# Mutations of a nanobody modelled against a Hymenobacter STAS domain-containing protein

Target, a STAS domain-containing protein from Hymenobacter (possibly a single domain of it): MEVYREILPNSYLLILADDDAPTAEAQLSSALRLASRSGKPSIWVDCSHLHHLPLSSLRVLLRYYRRLRARQVPLVLCHLGDAAHQLLAKLPTASCPPVVPSLLDAERYCQYRHPLAAHHRVAS

Starting nanobody, numbered sequentially along the chain: QVQLVESGGGVVQAGGSLRLSCAASGSTSNIKIWAWYRQAPGNVRRLVAAISGSRGYTNYEDSVRGRFTISRDNAENTVSLQMNSLKPEDTAIYYCNVRTLIDSEGHLESSWGQGTQVTVSS

Computed backbone of the complex, before any changes:
């Protein structure tokens, strides 16, 4: 699994793609660390180029989801495979990242959550 | 920068076949992901098929799996989409997309073709 990045106007996009990468978990952790420090208002993880998401990678995503939720930065999973979706279904709802079918749905999800919450929490 | 030119679109009857082709030119040595997207009237552009990685891993939208085949030719800098058993719901503008590695940190930049029309009549 390779981890690529694309900088979008209102998000940091991670693109997970099939390849024989020997350090996929470390690459994903490094990418999420950079994304979480980017100053972007949201992070999107596109799984549309994967056949399956490794369990070790899912665990990394859940760890960063918890950290990012505490900072009110959405982490949204896009085009998640059925096997990984079933694993998430075993978690408490509060521990499960939002899962959407497409990047457009990720954009819509973040728009509904982003503008009002930011204004209410910070006077300056 | 990468320039993309699509070809092979047209009008075909249901059950027919078409082959789309996309030629890349410019800075093509760092292309990591080749993809076909489509956009039906009034809808958003969505992924149809992609091919990535050194071994050529393929991914397909569920509605085209088993009917469409993506392939690439790295020597010719082309990607193709063989579309078999075409249905009226496959009618759309088909866009070639590439994502190119632009730095050592894994950042990609998208490039798009102009699109080619596919019309499937019943």

All structures and binding effects described here were predicted by a model, and experiments might give different results.

Mutant 1. Leu108Trp was made in CDR3 of the starting nanobody, which served as the first template. Leu108 packed against target Tyr4 and formed a backbone-to-backbone hydrogen bond with target Arg5. The mutation was predicted to weaken binding greatly and was not kept. No reliable bound structure emerged, so the tryptophan could not be assigned contacts. Backbone pairing holds two chains close together, and the large indole ring may not have fitted beside Tyr4 at that distance.

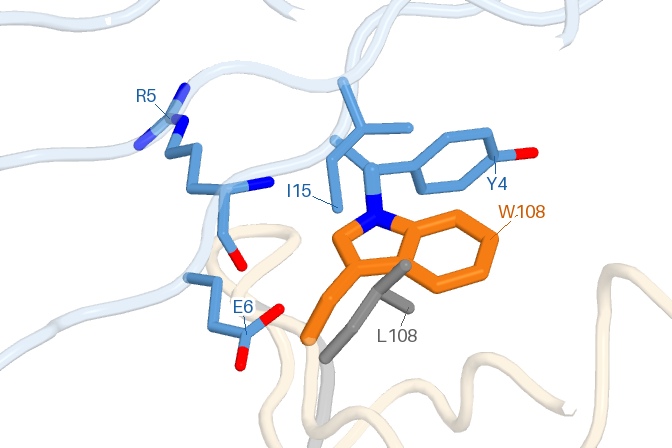
Leu108Trp with target Tyr4, Arg5, Glu6 and Ile15; in all close-ups the old side chain is gray, the new one orange and the target residues blue. Each close-up shows one of several predicted models, with close polar atoms joined by dashes; some don't hold up in repeat predictions, and the text doesn't count them.

Mutant 2. Asp103Asn removed a negative charge from a CDR3 residue that had no consistent contact with the target. Predicted binding was essentially unchanged, and the template was retained. Asn103 likewise found no lasting partner, which suggested that the charge at this position contributed little to the interface.

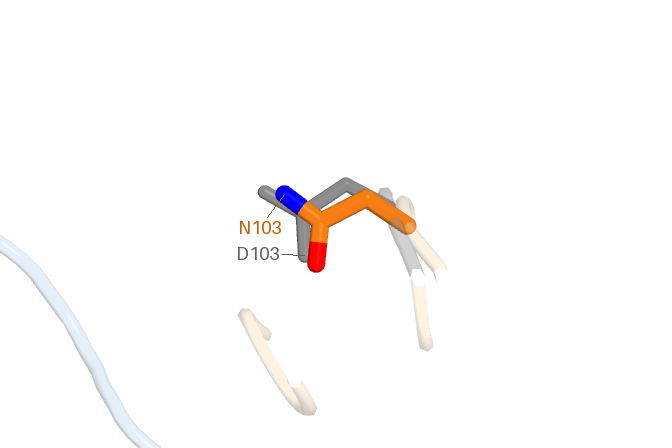
Asp103Asn, with no target residue near enough to be drawn.

Mutant 3. Glu105Gln replaced an acid with an amide in CDR3, where the backbone of Glu105 was hydrogen-bonded to target Arg5. The mutation was predicted to leave binding about the same and was not adopted. Gln105 made the same bond. Because the contact came from the main chain, it probably did not depend on the charge of the side chain.

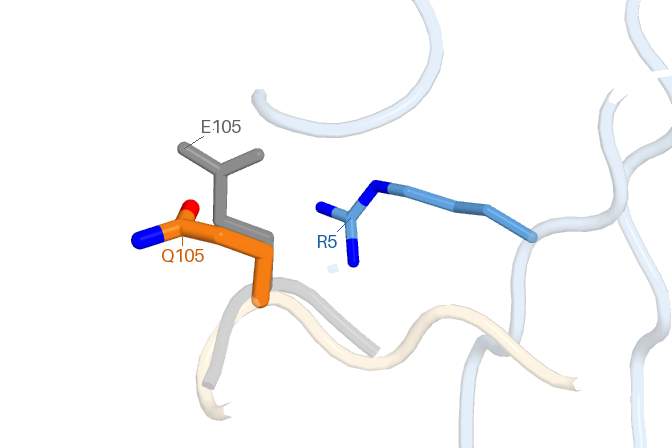
Glu105Gln with target Arg5.

Mutant 4. Ser110Asn altered a CDR3 residue that formed a hydrogen bond with target Glu6. This mutation was predicted to strengthen binding, and the mutant became the template. Asn110 also bonded to Glu6, so the gain did not come from a new partner. An amide reaches farther than a serine hydroxyl and may have donated its hydrogen bond to the carboxylate with better geometry.

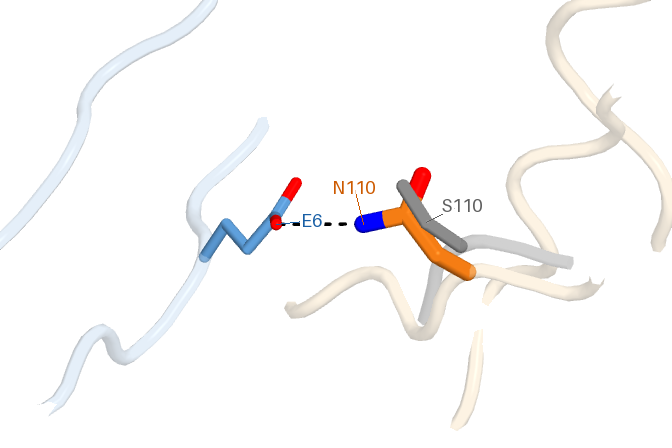
Ser110Asn with target Glu6.

Mutant 5. Gly53Asn/Asn110Tyr combined changes in two loops. Gly53, in CDR2, only grazed target Asp18 and Asp19, while Asn110 supplied the hydrogen bond to target Glu6. A large weakening of binding was predicted, and both mutations were discarded. The nanobody could not be placed on the target with confidence. Tyrosine may have been too long for the bond to Glu6, or a side chain at position 53 may have crowded the aspartates, but the two effects could not be separated.

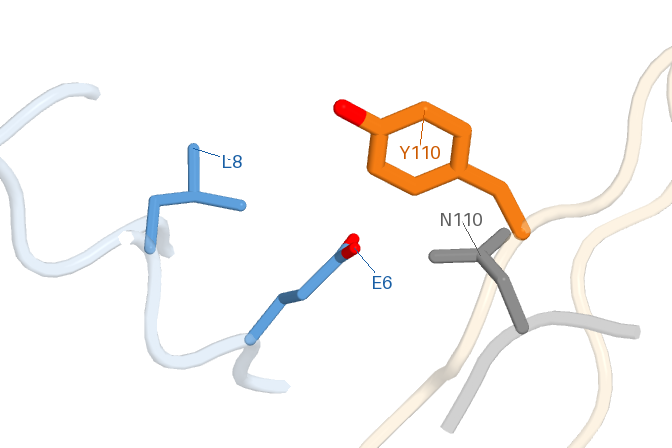
The Asn110Tyr mutation with target Glu6 and Leu8.

Mutant 6. Ile33His/Ser52Arg changed Ile33 of CDR1, which lay against target His49, and Ser52 of CDR2, which was hydrogen-bonded to the backbone of target Asp18. The pair was predicted to weaken binding severely, and the template stayed as it was. The modelled complex was too uncertain to yield contacts. Although arginine might seem suited to an acidic loop, it needs far more room than serine, and histidine made a hydrophobic contact more polar. Either could have been responsible.

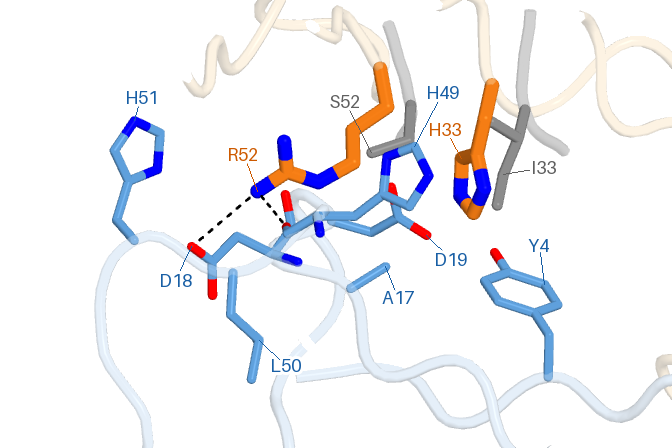
Ser52Arg and Ile33His with target residues including Tyr4, Asp18, Asp19 and His49.

Mutant 7. Gly53Glu/Leu108Arg introduced charges at Gly53, on the fringe of target Asp18 and Asp19, and at Leu108, which packed on target Tyr4 and paired with the backbone of target Arg5. Binding was predicted to weaken sharply, and neither mutation was kept. No dependable binding mode was found. In the template arrangement, each new side chain would have been near a like charge, Glu53 by the aspartates and Arg108 by Arg5. Repulsion or added bulk at either site was therefore plausible.

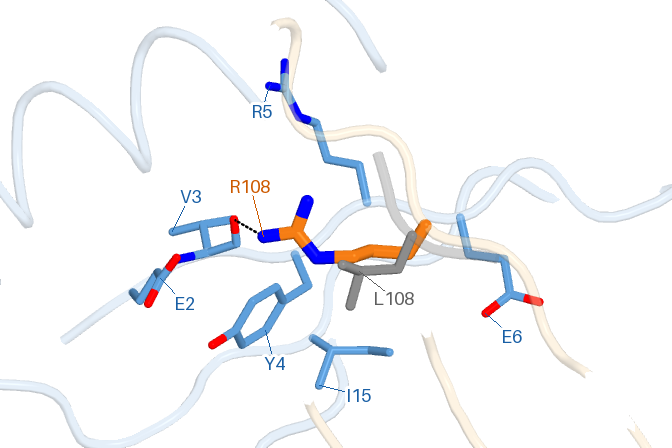
The Leu108Arg mutation with target residues including Tyr4, Arg5, Glu6 and Ile15.

Mutant 8. Arg99Glu reversed the charge of a CDR3 residue that formed a salt bridge with target Glu6 and rested on target Ile15. The reversal was predicted to weaken binding greatly and was rejected. Glu99 sat close to Glu6, putting two negative charges where an attractive pair had been, and the packing on Ile15 was gone. This most likely explained the loss, which a new contact between nanobody Trp112 and target Ala123 did not offset.

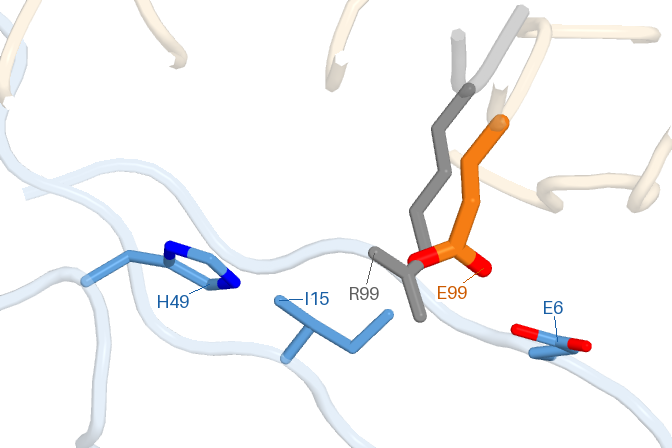
Arg99Glu with target Glu6, Ile15 and His49.

Mutant 9. Leu108Phe placed an aromatic ring at the CDR3 position that contacted target Tyr4 and the backbone of target Arg5. Predicted binding weakened substantially, so leucine was retained. As with tryptophan, there was no trustworthy bound structure. Phenylalanine is hydrophobic like leucine, so the result suggested that the site depended on the size and branched shape of the side chain as well as its nonpolar character.

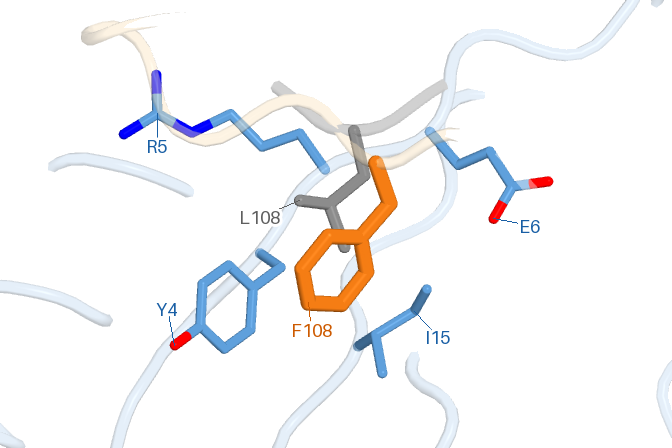
Leu108Phe with target Tyr4, Arg5, Glu6 and Ile15.

Mutant 10. Tyr57Phe removed the hydroxyl from a CDR2 residue that packed along target Asp18, Asp19 and Asp20 and was hydrogen-bonded to Asp20. The mutation was predicted to strengthen binding and was carried into the template. Phe57 packed on a different target loop, against His49, Leu50 and His51, and framework Arg46 gained a contact with target Leu104. Nanobody Leu47 no longer touched His49, and the hydrogen bonds from nanobody Ser52 to Asp18 and Thr58 to His51 were lost. Without a hydroxyl to engage the aspartates, the ring was probably better accommodated on this less charged surface.

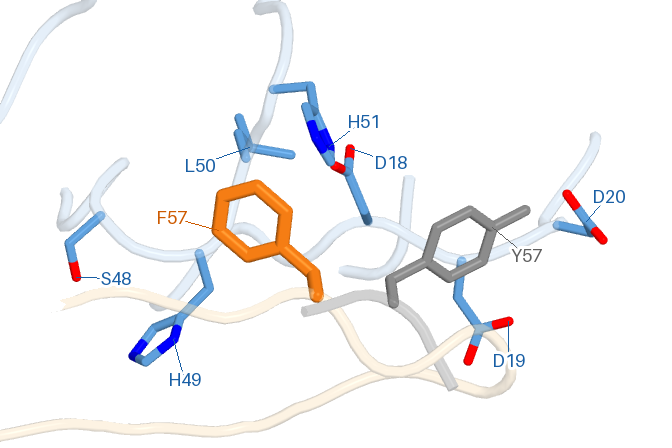
Tyr57Phe with target Asp18 to Asp20 and Ser48 to His51.

Mutant 11. Leu101Ser/His107Glu affected two CDR3 residues, Leu101, which packed on target Tyr4, and His107, which packed on target Arg5 and Ile7. Together the mutations were predicted to weaken binding, and they were set aside. Glu107 kept the packing on Arg5 and added a salt bridge to it but lost Ile7, while Ser101 had no stable contact. The nanobody shifted, bringing its Ile33 onto Tyr4 and its Leu47 onto target Ser48 and His49. Its Arg46 left target Leu104, and its Phe57 left target His49 and Leu50. The salt bridge apparently did not repay the lost packing, although neither mutation was tested alone.

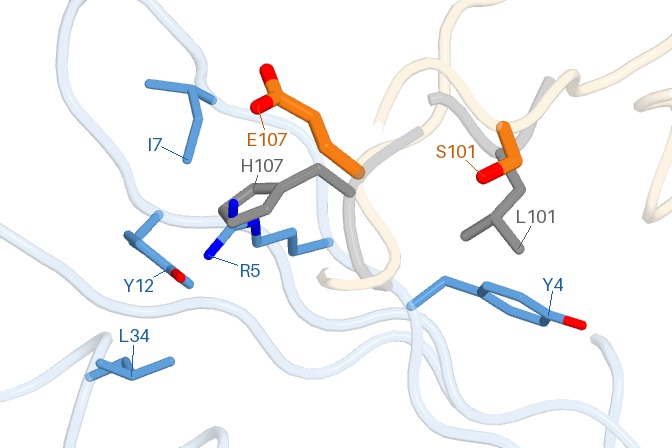
His107Glu and Leu101Ser with target residues including Tyr4, Arg5, Ile7 and Tyr12.

Mutant 12. Ala50Gln/Asn59Ser changed two CDR2 residues: Ala50 made only marginal contact with target His49, and Asn59 packed on target Ser48. Binding was predicted to strengthen, and the double mutant became the template. Gln50 formed hydrogen bonds with the backbone and side chain of Ser48 and with His49, against which it also packed. Ser59 only brushed Ser48, while nanobody Ser52 gained packing and a hydrogen bond with His49. The glutamine amide, which can both donate and accept hydrogen bonds, seemed well matched to this polar loop. The smaller serine may have made room for it, so the gain could be credited only to the pair.

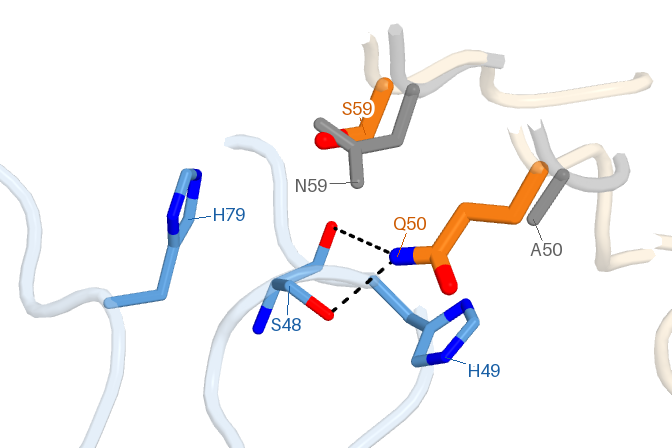
Ala50Gln and Asn59Ser with target Ser48, His49 and His79.

Mutant 13. Ser52Pro/Gly53Arg altered adjacent CDR2 residues. Ser52 packed on and was hydrogen-bonded to target His49, and Gly53 lightly touched target Asp18 and Asp19. The combination was predicted to weaken binding by a wide margin and was dropped. Pro52 scarcely reached His49, and Arg53 made no steady contact despite the nearby acids. Nanobody Gln50 lost its bond to the backbone of target Ser48, Ser54 its bond to Asp19, and Phe57 its packing on His49. Adding a rigid proline while removing a flexible glycine may have reshaped the whole loop.

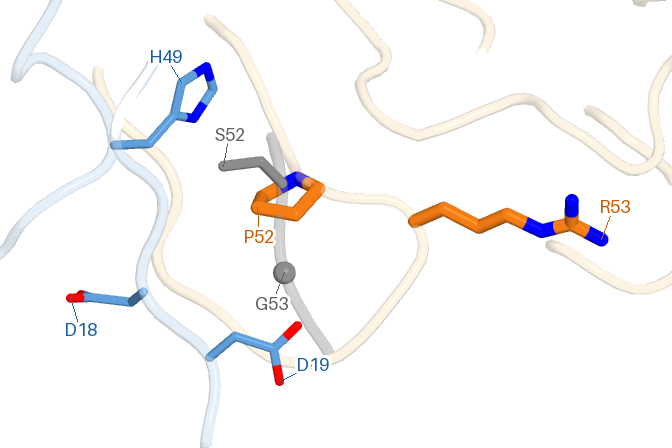
Ser52Pro and Gly53Arg with target Asp18, Asp19 and His49.

Mutant 14. Leu101Phe enlarged a CDR3 side chain that rested against target Tyr4. Much weaker binding was predicted, and the template was unchanged. Phe101 still packed on Tyr4, but in CDR2, Gln50 lost its hydrogen bond to the backbone of target Ser48. The ring may have disturbed the seating of the nanobody, although the contacts did not fully explain so large an effect.

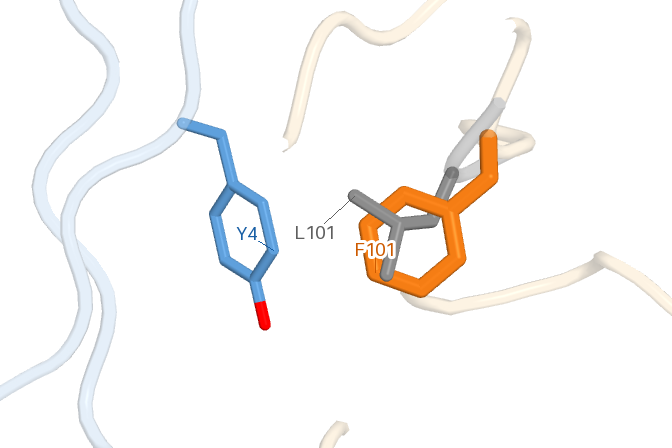
Leu101Phe with target Tyr4.

Mutant 15. Phe57Thr put a small polar residue in place of the CDR2 ring that lay on target His49, Leu50 and His51. This was predicted to weaken binding, and phenylalanine was kept. Thr57 touched the same residues and added a hydrogen bond to target Asp18, but nanobody Gln50 lost its hydrogen bond to His49. Threonine presumably covered the loop less fully. As with the original tyrosine, a hydroxyl bonded to an aspartate appeared less useful than close packing by a nonpolar ring.

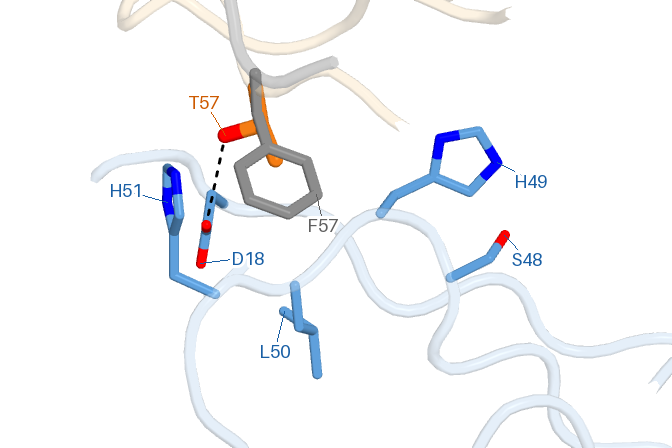
Phe57Thr with target Asp18 and Ser48 to His51.

Mutant 16. Phe57Thr/Leu108Asn changed both the CDR2 contact with target His49, Leu50 and His51 and the CDR3 contact with target Tyr4 and Arg5. The double mutant was predicted to weaken binding drastically and was not taken forward. Its position on the target could not be resolved with confidence. Phe57Thr alone had been milder, so Leu108Asn probably added to the loss. Asparagine is close to leucine in size but polar, which suggested that the site beside Tyr4 required hydrophobicity as well as fit.

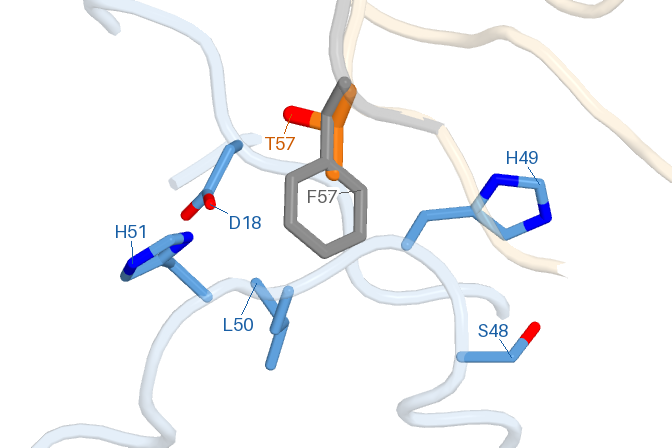
The Phe57Thr mutation, overlaid on the pose of the template, with target Asp18 and Ser48 to His51.

Mutant 17. Ile33Met exchanged a branched CDR1 side chain, packed on target Ile15 and His49, for a longer and more flexible one. No appreciable change in binding was predicted, and isoleucine remained in the template. Met33 kept both contacts and also reached target Tyr4, while nanobody Ser54 lost a hydrogen bond to target Asp19. These changes may have cancelled, and the site seemed to accept either hydrophobic residue.

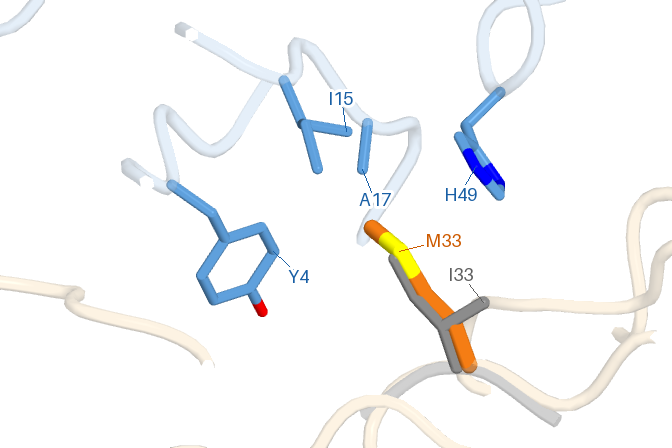
Ile33Met with target Tyr4, Ile15, Ala17 and His49.

Mutant 18. Leu101Tyr/Asn110Asp modified the CDR3 residues that packed on target Tyr4 and bonded to target Glu6, respectively. The mutations were predicted to weaken binding greatly and were discarded. Tyr101 stayed on Tyr4, but Asp110 had no persistent contact. The nanobody moved, and its Gln50 again lost the bond to the backbone of target Ser48. Aspartate lacks the amide hydrogens of asparagine and would be expected to repel Glu6. However, a ring at position 101 had been costly by itself in mutant 14, so the share due to Asp110 was uncertain.

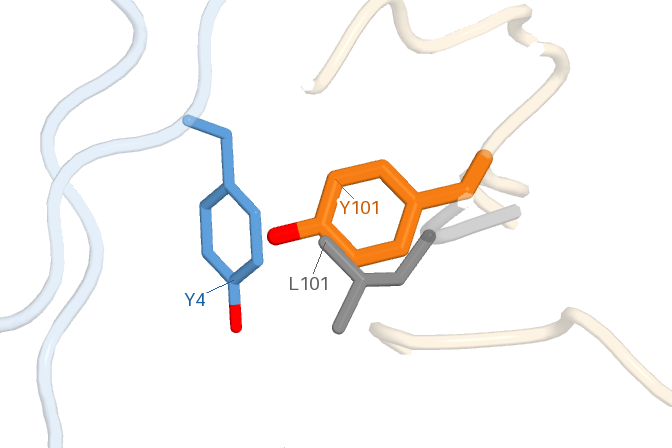
The Leu101Tyr mutation with target Tyr4.

The best design overall was mutant 12, which carried Ala50Gln/Tyr57Phe/Asn59Ser/Ser110Asn. It was predicted to bind much more strongly than the starting nanobody, and its interface was modelled with confidence.

Final sequence: QVQLVESGGGVVQAGGSLRLSCAASGSTSNIKIWAWYRQAPGNVRRLVAQISGSRGFTSYEDSVRGRFTISRDNAENTVSLQMNSLKPEDTAIYYCNVRTLIDSEGHLENSWGQGTQVTVSS

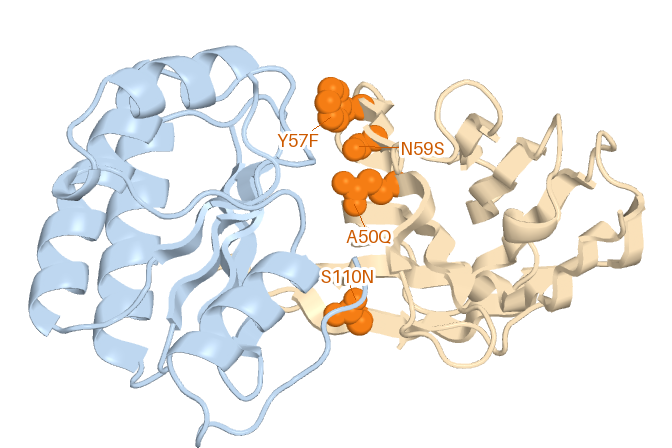
The whole final complex, with the target in pale blue, the nanobody in pale orange and the side chains that differ from the start as orange spheres.

Along the target strand from Tyr4 to Ile7, the predictions favored a CDR3 that bonded to Arg5 through the backbone of residues 105, 106 and 108, with His107 packed on Arg5 and Ile7. Leucine was preferred at both 101 and 108, beside Tyr4. Target Glu6 was best met by a positive Arg99 and a neutral hydrogen-bond donor at 110, where asparagine surpassed serine. At the target loop from Ser48 to His51, the predictions favored a nonpolar ring at 57 and a hydrogen-bonding Gln50, introduced with a small Ser59 and supported by Ser52. Isoleucine or methionine at 33 covered target Ile15 and His49. Nanobody Lys32 on target Tyr4, Ser54 at target Asp19, and Val44 and Arg46 on target Leu104 completed the interface, while the charges at 103 and 105 appeared dispensable.

The predictions argued against aromatic side chains at 101 or 108, a negative charge facing Glu6, and giving up hydrophobic packing for an isolated hydrogen bond or salt bridge. Replacements of Ser52 or Gly53, and polar residues at 108, were also disfavored, although these were tested only alongside other mutations.